Scientist: The target is a type II toxin-antitoxin system RelE/ParE family toxin from Methylobacterium: MRLRYTPEAADELERILNGISETSPSGGRRVLARIQAATDRLLDQPRSGPPTDLRPMRRTLARPYLIFYTLTEDEVVVVGIRHGARDPATMPDAPSDAP

The starting binder is a nanobody, numbered sequentially along its chain: QVQLQESGGGLVQAGGSLRLSCAASGSVSIILSMGWYRQAPGKEREFVAGITLAGRTKYADSVKGRFTISRDNAKNTVYLQMNSLKPEDTAVYYCAVGPRPSGGKKLSDEDLYDYWGQGTQVTVSS

Colleague: All the structures and binding effects here are computed predictions, not measurements.

Scientist: True or false: with I30->M in CDR1, the binder holds the target less tightly.

Colleague: True, it is predicted to bind less tightly. Isoleucine rests against target L32 and Q36. Methionine yields no reliable model of the complex, so its contacts are unknown.

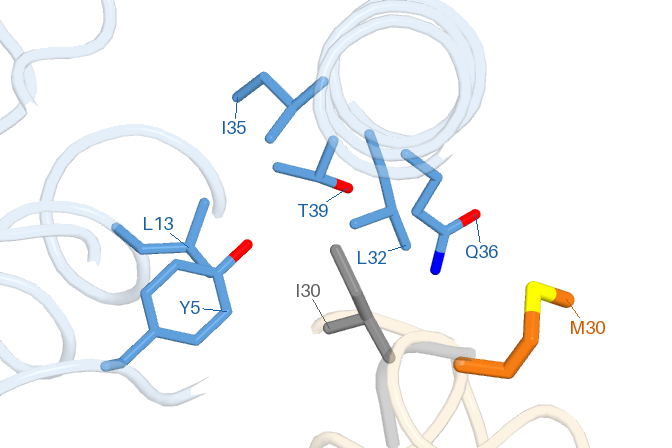
I30->M near target L32 and Q36, with the old side chain gray, the new one orange and target residues blue. Here and below, any dashes link polar atoms that lie close in one sampled model; the text goes by what most predictions agree on, which may be fewer bonds.

Scientist: If T52->N in CDR2 were the only difference from the start, would binding stay the same?

Colleague: No, predicted binding drops sharply. Threonine hydrogen-bonds to E14 on a target helix. Asparagine may not fit that geometry, but the complex is too uncertain to tell.

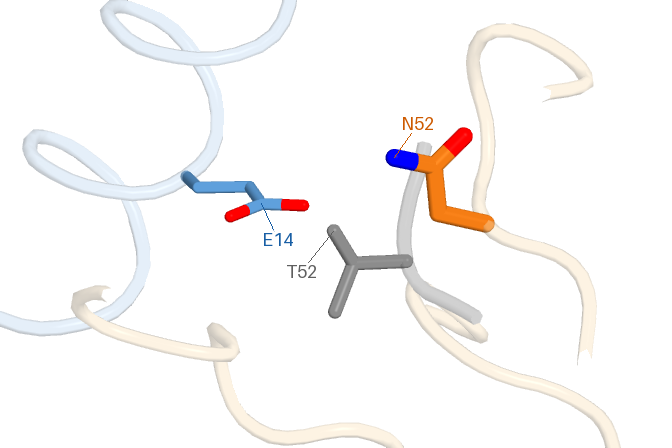
T52->N beside target E14.

Scientist: Following S102->Y/G104->K in CDR3, how does the binder compare?

Colleague: It is predicted to bind far better and becomes the running best. Tyrosine keeps serine's hydrogen bonds to target N18, adds one to target E14 and lies against both. Lysine reaches target E22, where glycine has no stable contact. The broader coverage probably helps, though neither mutation is tested alone.

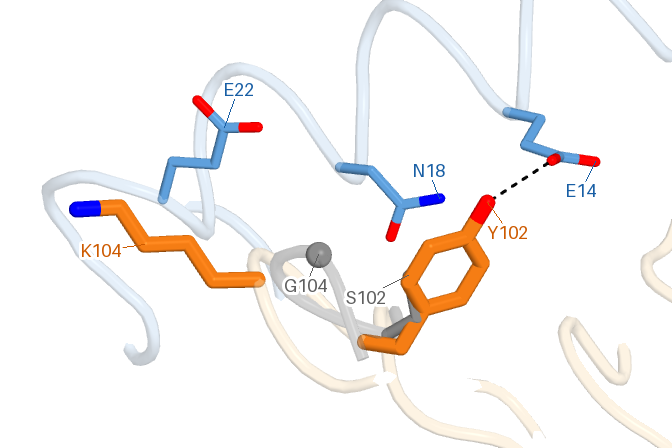
S102->Y/G104->K with target E14, N18 and E22.

Scientist: Does A54->G/Y102->R/K104->G make the binder stick better?

Colleague: No, modelled binding worsens. In CDR2, G54 keeps the backbone hydrogen bond to target E14 but loses alanine's packing against target D11 and E14. R102 retains only the backbone bond to target N18, and G104 hardly reaches target E22.

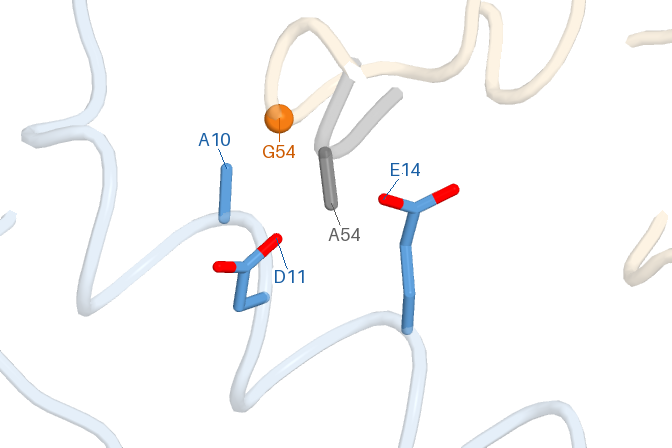
A54->G near target D11 and E14.

Scientist: Would dropping I30->L/P101->D mean missing a better binder?

Colleague: No, predicted binding declines steeply. Leucine loses isoleucine's contacts with target L32 and I35. In CDR3, proline covers target L17, N18, G28 and L32, whereas aspartate only grazes target S21. A charge probably suits that partly hydrophobic patch poorly.

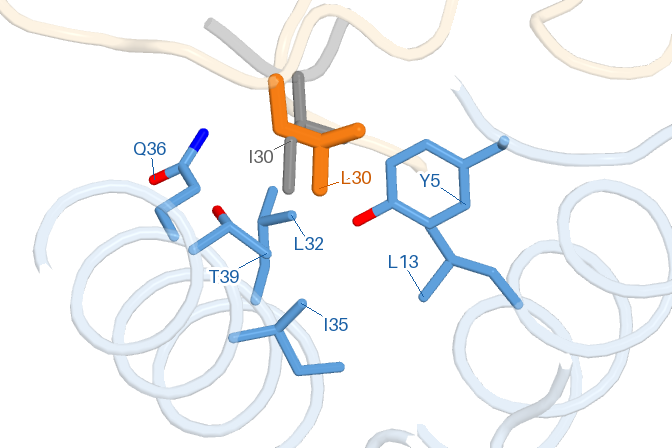
I30->L among target Y5, L13, L32, I35 and Q36.

Scientist: True or false: S27->A/P101->I binds less tightly than the running best.

Colleague: True, and the predicted loss is large. In CDR1, A27 lacks serine's backbone hydrogen bond to target Q36. Of proline's target partners, isoleucine keeps only N18, suggesting that hydrophobicity cannot replace the ring's shape.

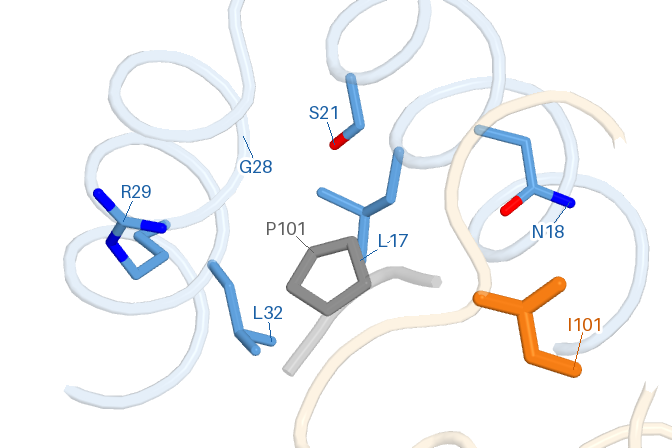
P101->I near target L17, N18, G28 and L32.

Scientist: With I30->Q as the only difference, would binding hold steady?

Colleague: No, it is expected to fall greatly. In the running best, isoleucine nestles among target Y5, L13, L32, I35 and Q36. A polar amide likely suits this greasy patch poorly, although no dependable structure emerges for glutamine.

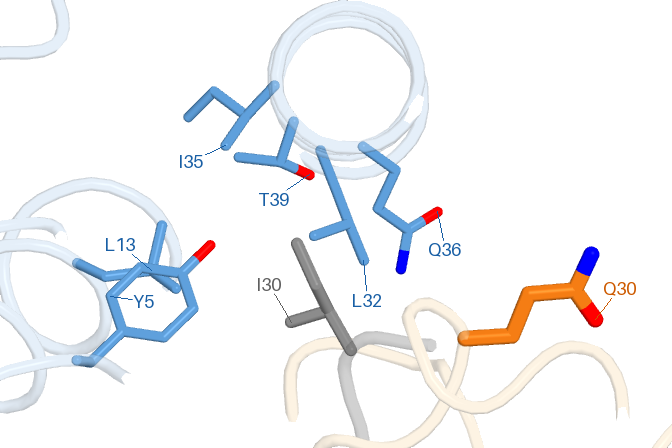
I30->Q among target Y5, L13, L32, I35 and Q36.

Scientist: After T52->R/P101->Y/K104->H, how does binding compare?

Colleague: It is predicted to be far worse. Arginine loses threonine's hydrogen bond to target E14, and histidine loses lysine's contact with target E22. Tyrosine gains hydrogen bonds to target N18 and S21 but leaves target G28 and L32.

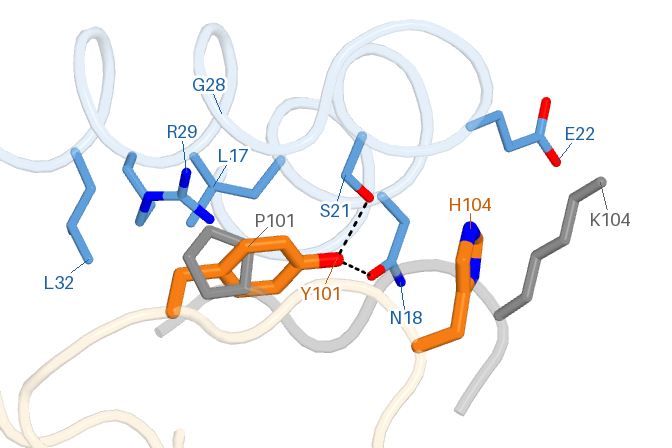
P101->Y/K104->H near target N18, S21 and E22.

Scientist: Does T52->S make the binder stick better?

Colleague: Yes, computed binding improves, making this the running best. Serine keeps the hydrogen bond to target E14 without threonine's packing, while binder Y102 loses its side-chain hydrogen bonds. A smaller hydroxyl residue may fit more easily, but the contacts don't explain the gain.

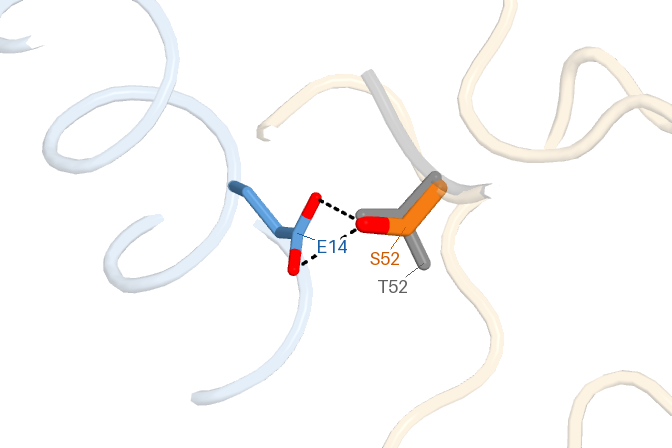
T52->S beside target E14.

Scientist: If I skip G103->Y in CDR3, do I miss a better binder?

Colleague: No, predicted binding is much weaker. Tyrosine keeps glycine's backbone bond to target N18 and adds contacts with target N18, S21 and E22. However, binder S29 and L32 lose contacts, so the bulk may shift CDR1 out of place.

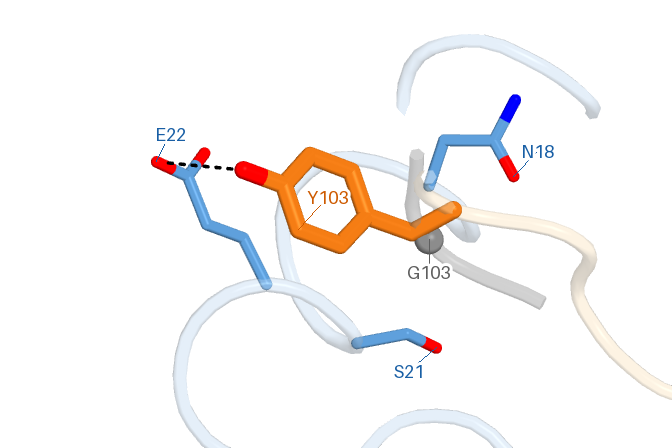
G103->Y with target N18, S21 and E22.

Scientist: True or false: A54->G/G98->S binds less tightly than the running best.

Colleague: True, far less tightly in the predictions. G54 gives up packing against target D11 and E14. Position 98 in CDR3 has no lasting target contact either way, so any effect there is presumably through loop shape.

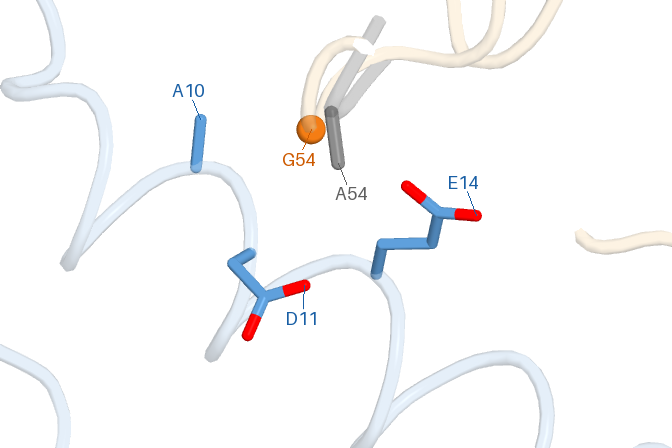
A54->G near target D11 and E14.

Scientist: If only R56->H/Y102->N/G103->T changed, would binding stay the same?

Colleague: No, modelled binding decreases sharply. In CDR2, arginine forms salt bridges with target D11 and E14, which the shorter, mostly neutral histidine scarcely reaches. Positions 102 and 103 both lose backbone bonds to target N18, though threonine leans against target N18 and E22.

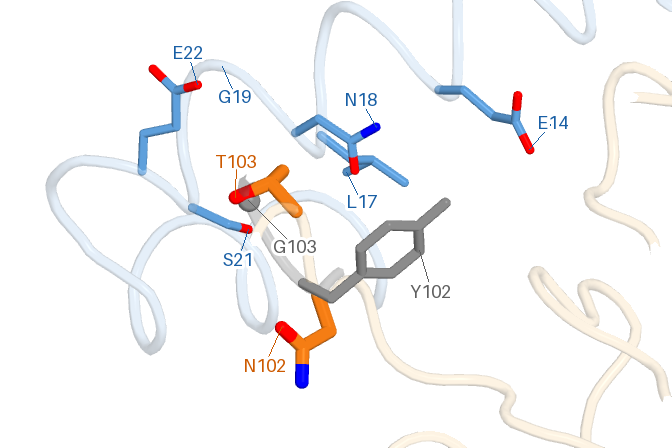
Y102->N/G103->T near target N18 and E22.

Scientist: Following S33->D/A54->G/P99->V, how does the design compare?

Colleague: Its predicted binding is worse. In CDR1, aspartate replaces a serine with no stable contact and sits near target E14, probably repelling it. G54 again loses packing, while V99, like proline, merely brushes target L32.

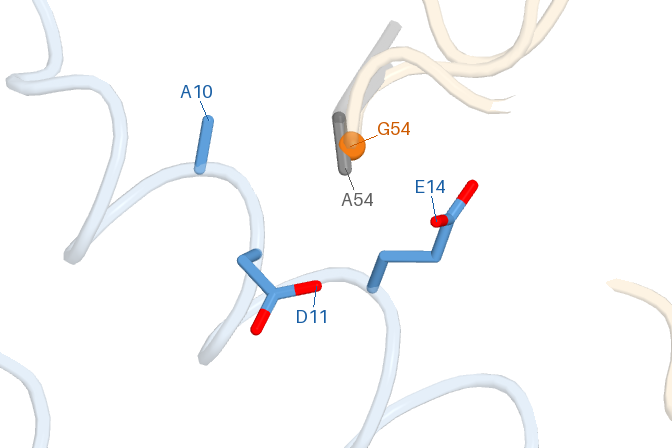
A54->G near target D11 and E14.

Scientist: Does V28->N/Y102->L/K104->R tighten binding?

Colleague: No, it is predicted to weaken greatly. Position 28 stays marginal near target Q36. Leucine loses tyrosine's packing against target N18, while arginine adds a hydrogen bond to target E22's backbone. Binder I30 also loses packing against target L32 and Q36.

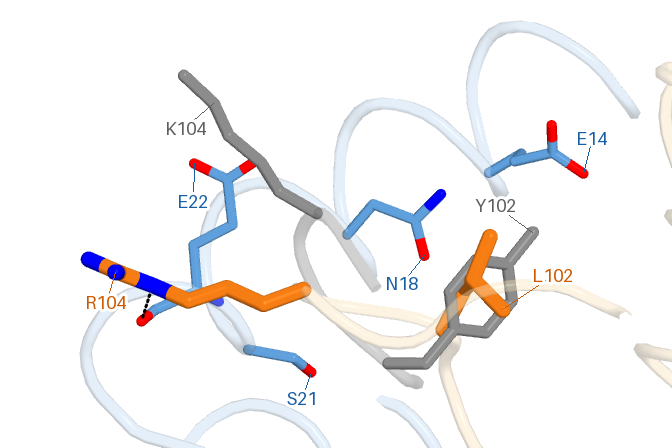
Y102->L/K104->R near target N18 and E22.

Scientist: Would leaving out I30->F/L53->I cost me a better binder?

Colleague: No, computed binding declines steeply. F30 keeps isoleucine's partners and adds target I35. In CDR2, however, I53 loses leucine's packing against target L13 and its backbone bond to target E14. Branching near the backbone may be awkward there.

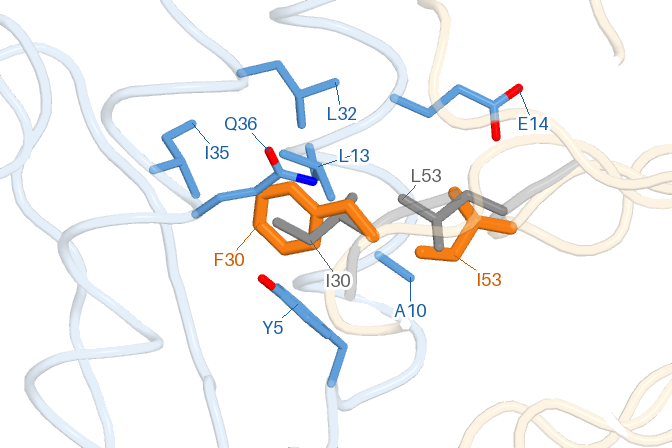
I30->F/L53->I with target L13, E14 and I35.

Scientist: True or false: I30->V/L53->F/R100->E binds less tightly than the running best.

Colleague: False, it is predicted to bind more tightly and becomes the running best. Valine keeps isoleucine's packing and adds a backbone bond to target Q36. Phenylalanine keeps leucine's contacts and also reaches target Y5 and A10. In CDR3, glutamate still lies against target R29 but removes arginine's like-charge pairing. Any of the three could contribute.

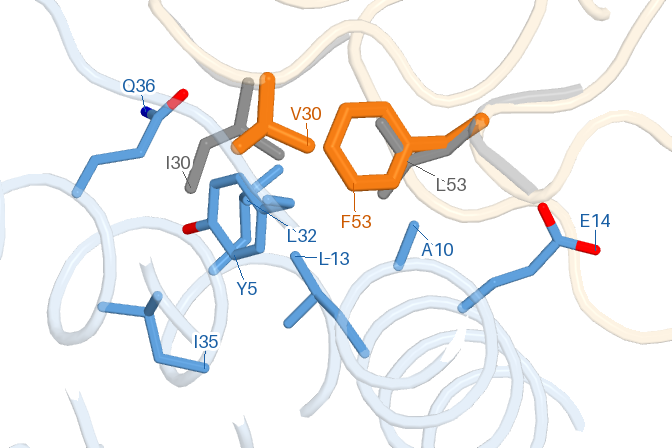
I30->V/L53->F with target Y5, A10, L13 and Q36.

Scientist: If A54->G were the only difference, would binding remain the same?

Colleague: Yes, predicted binding is about equal, and the running best keeps alanine. Glycine loses packing against target D11 and E14 but preserves the backbone bond. The earlier losses with A54->G may therefore stem from its accompanying mutations, though the background differs.

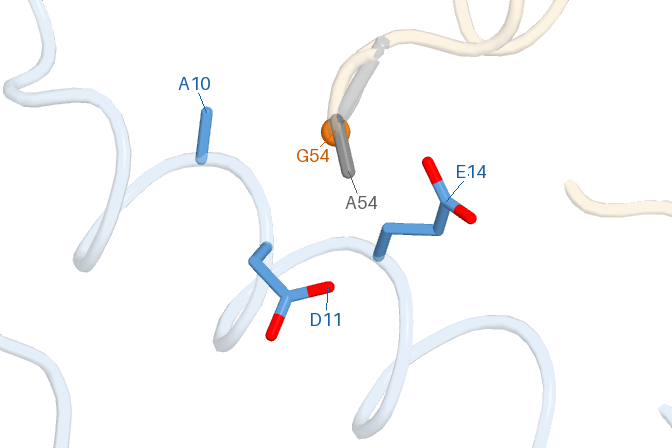
A54->G near target D11 and E14.

Scientist: Which design is best overall?

Colleague: The one carrying I30->V/T52->S/L53->F/R100->E/S102->Y/G104->K, with a confidently modelled interface and far better predicted binding than the start: QVQLQESGGGLVQAGGSLRLSCAASGSVSVILSMGWYRQAPGKEREFVAGISFAGRTKYADSVKGRFTISRDNAKNTVYLQMNSLKPEDTAVYYCAVGPEPYGKKKLSDEDLYDYWGQGTQVTVSS

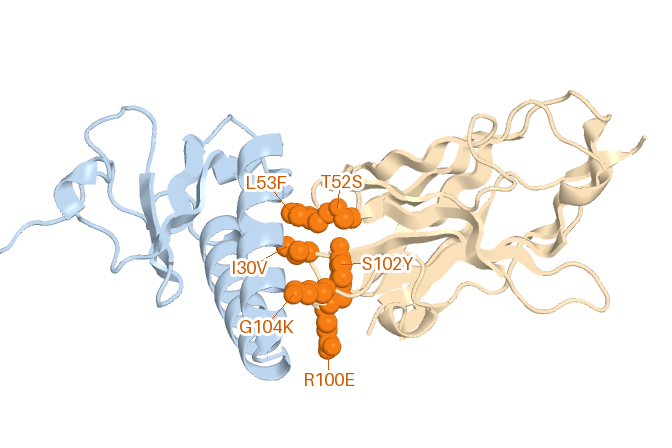
The final complex, with the target pale blue, the binder pale orange and side chains that differ from the start as orange spheres.

Scientist: What does this target want from a binder?

Colleague: The predictions favor hydrophobic cover for target Y5, A10, L13 and L32, supplied by valine or isoleucine at binder position 30 and phenylalanine or leucine at 53. Around the acidic target D11 and E14, they favor a small hydroxyl residue at 52, backbone hydrogen bonds from 53 and 54, and arginine at 56. In CDR3, they favor P101 against target L17 and G28, Y102 and G103 at target N18, K104 by target E22, and E100 by target R29.

They disfavor methionine or glutamine at 30, asparagine at 52 and bulk at 103. Less certainly, because those mutations come in combinations, they argue against replacing binder P101 or R56, or putting an acid near target E14. Extra contacts in one loop are no gain in themselves when another loop loses its hold.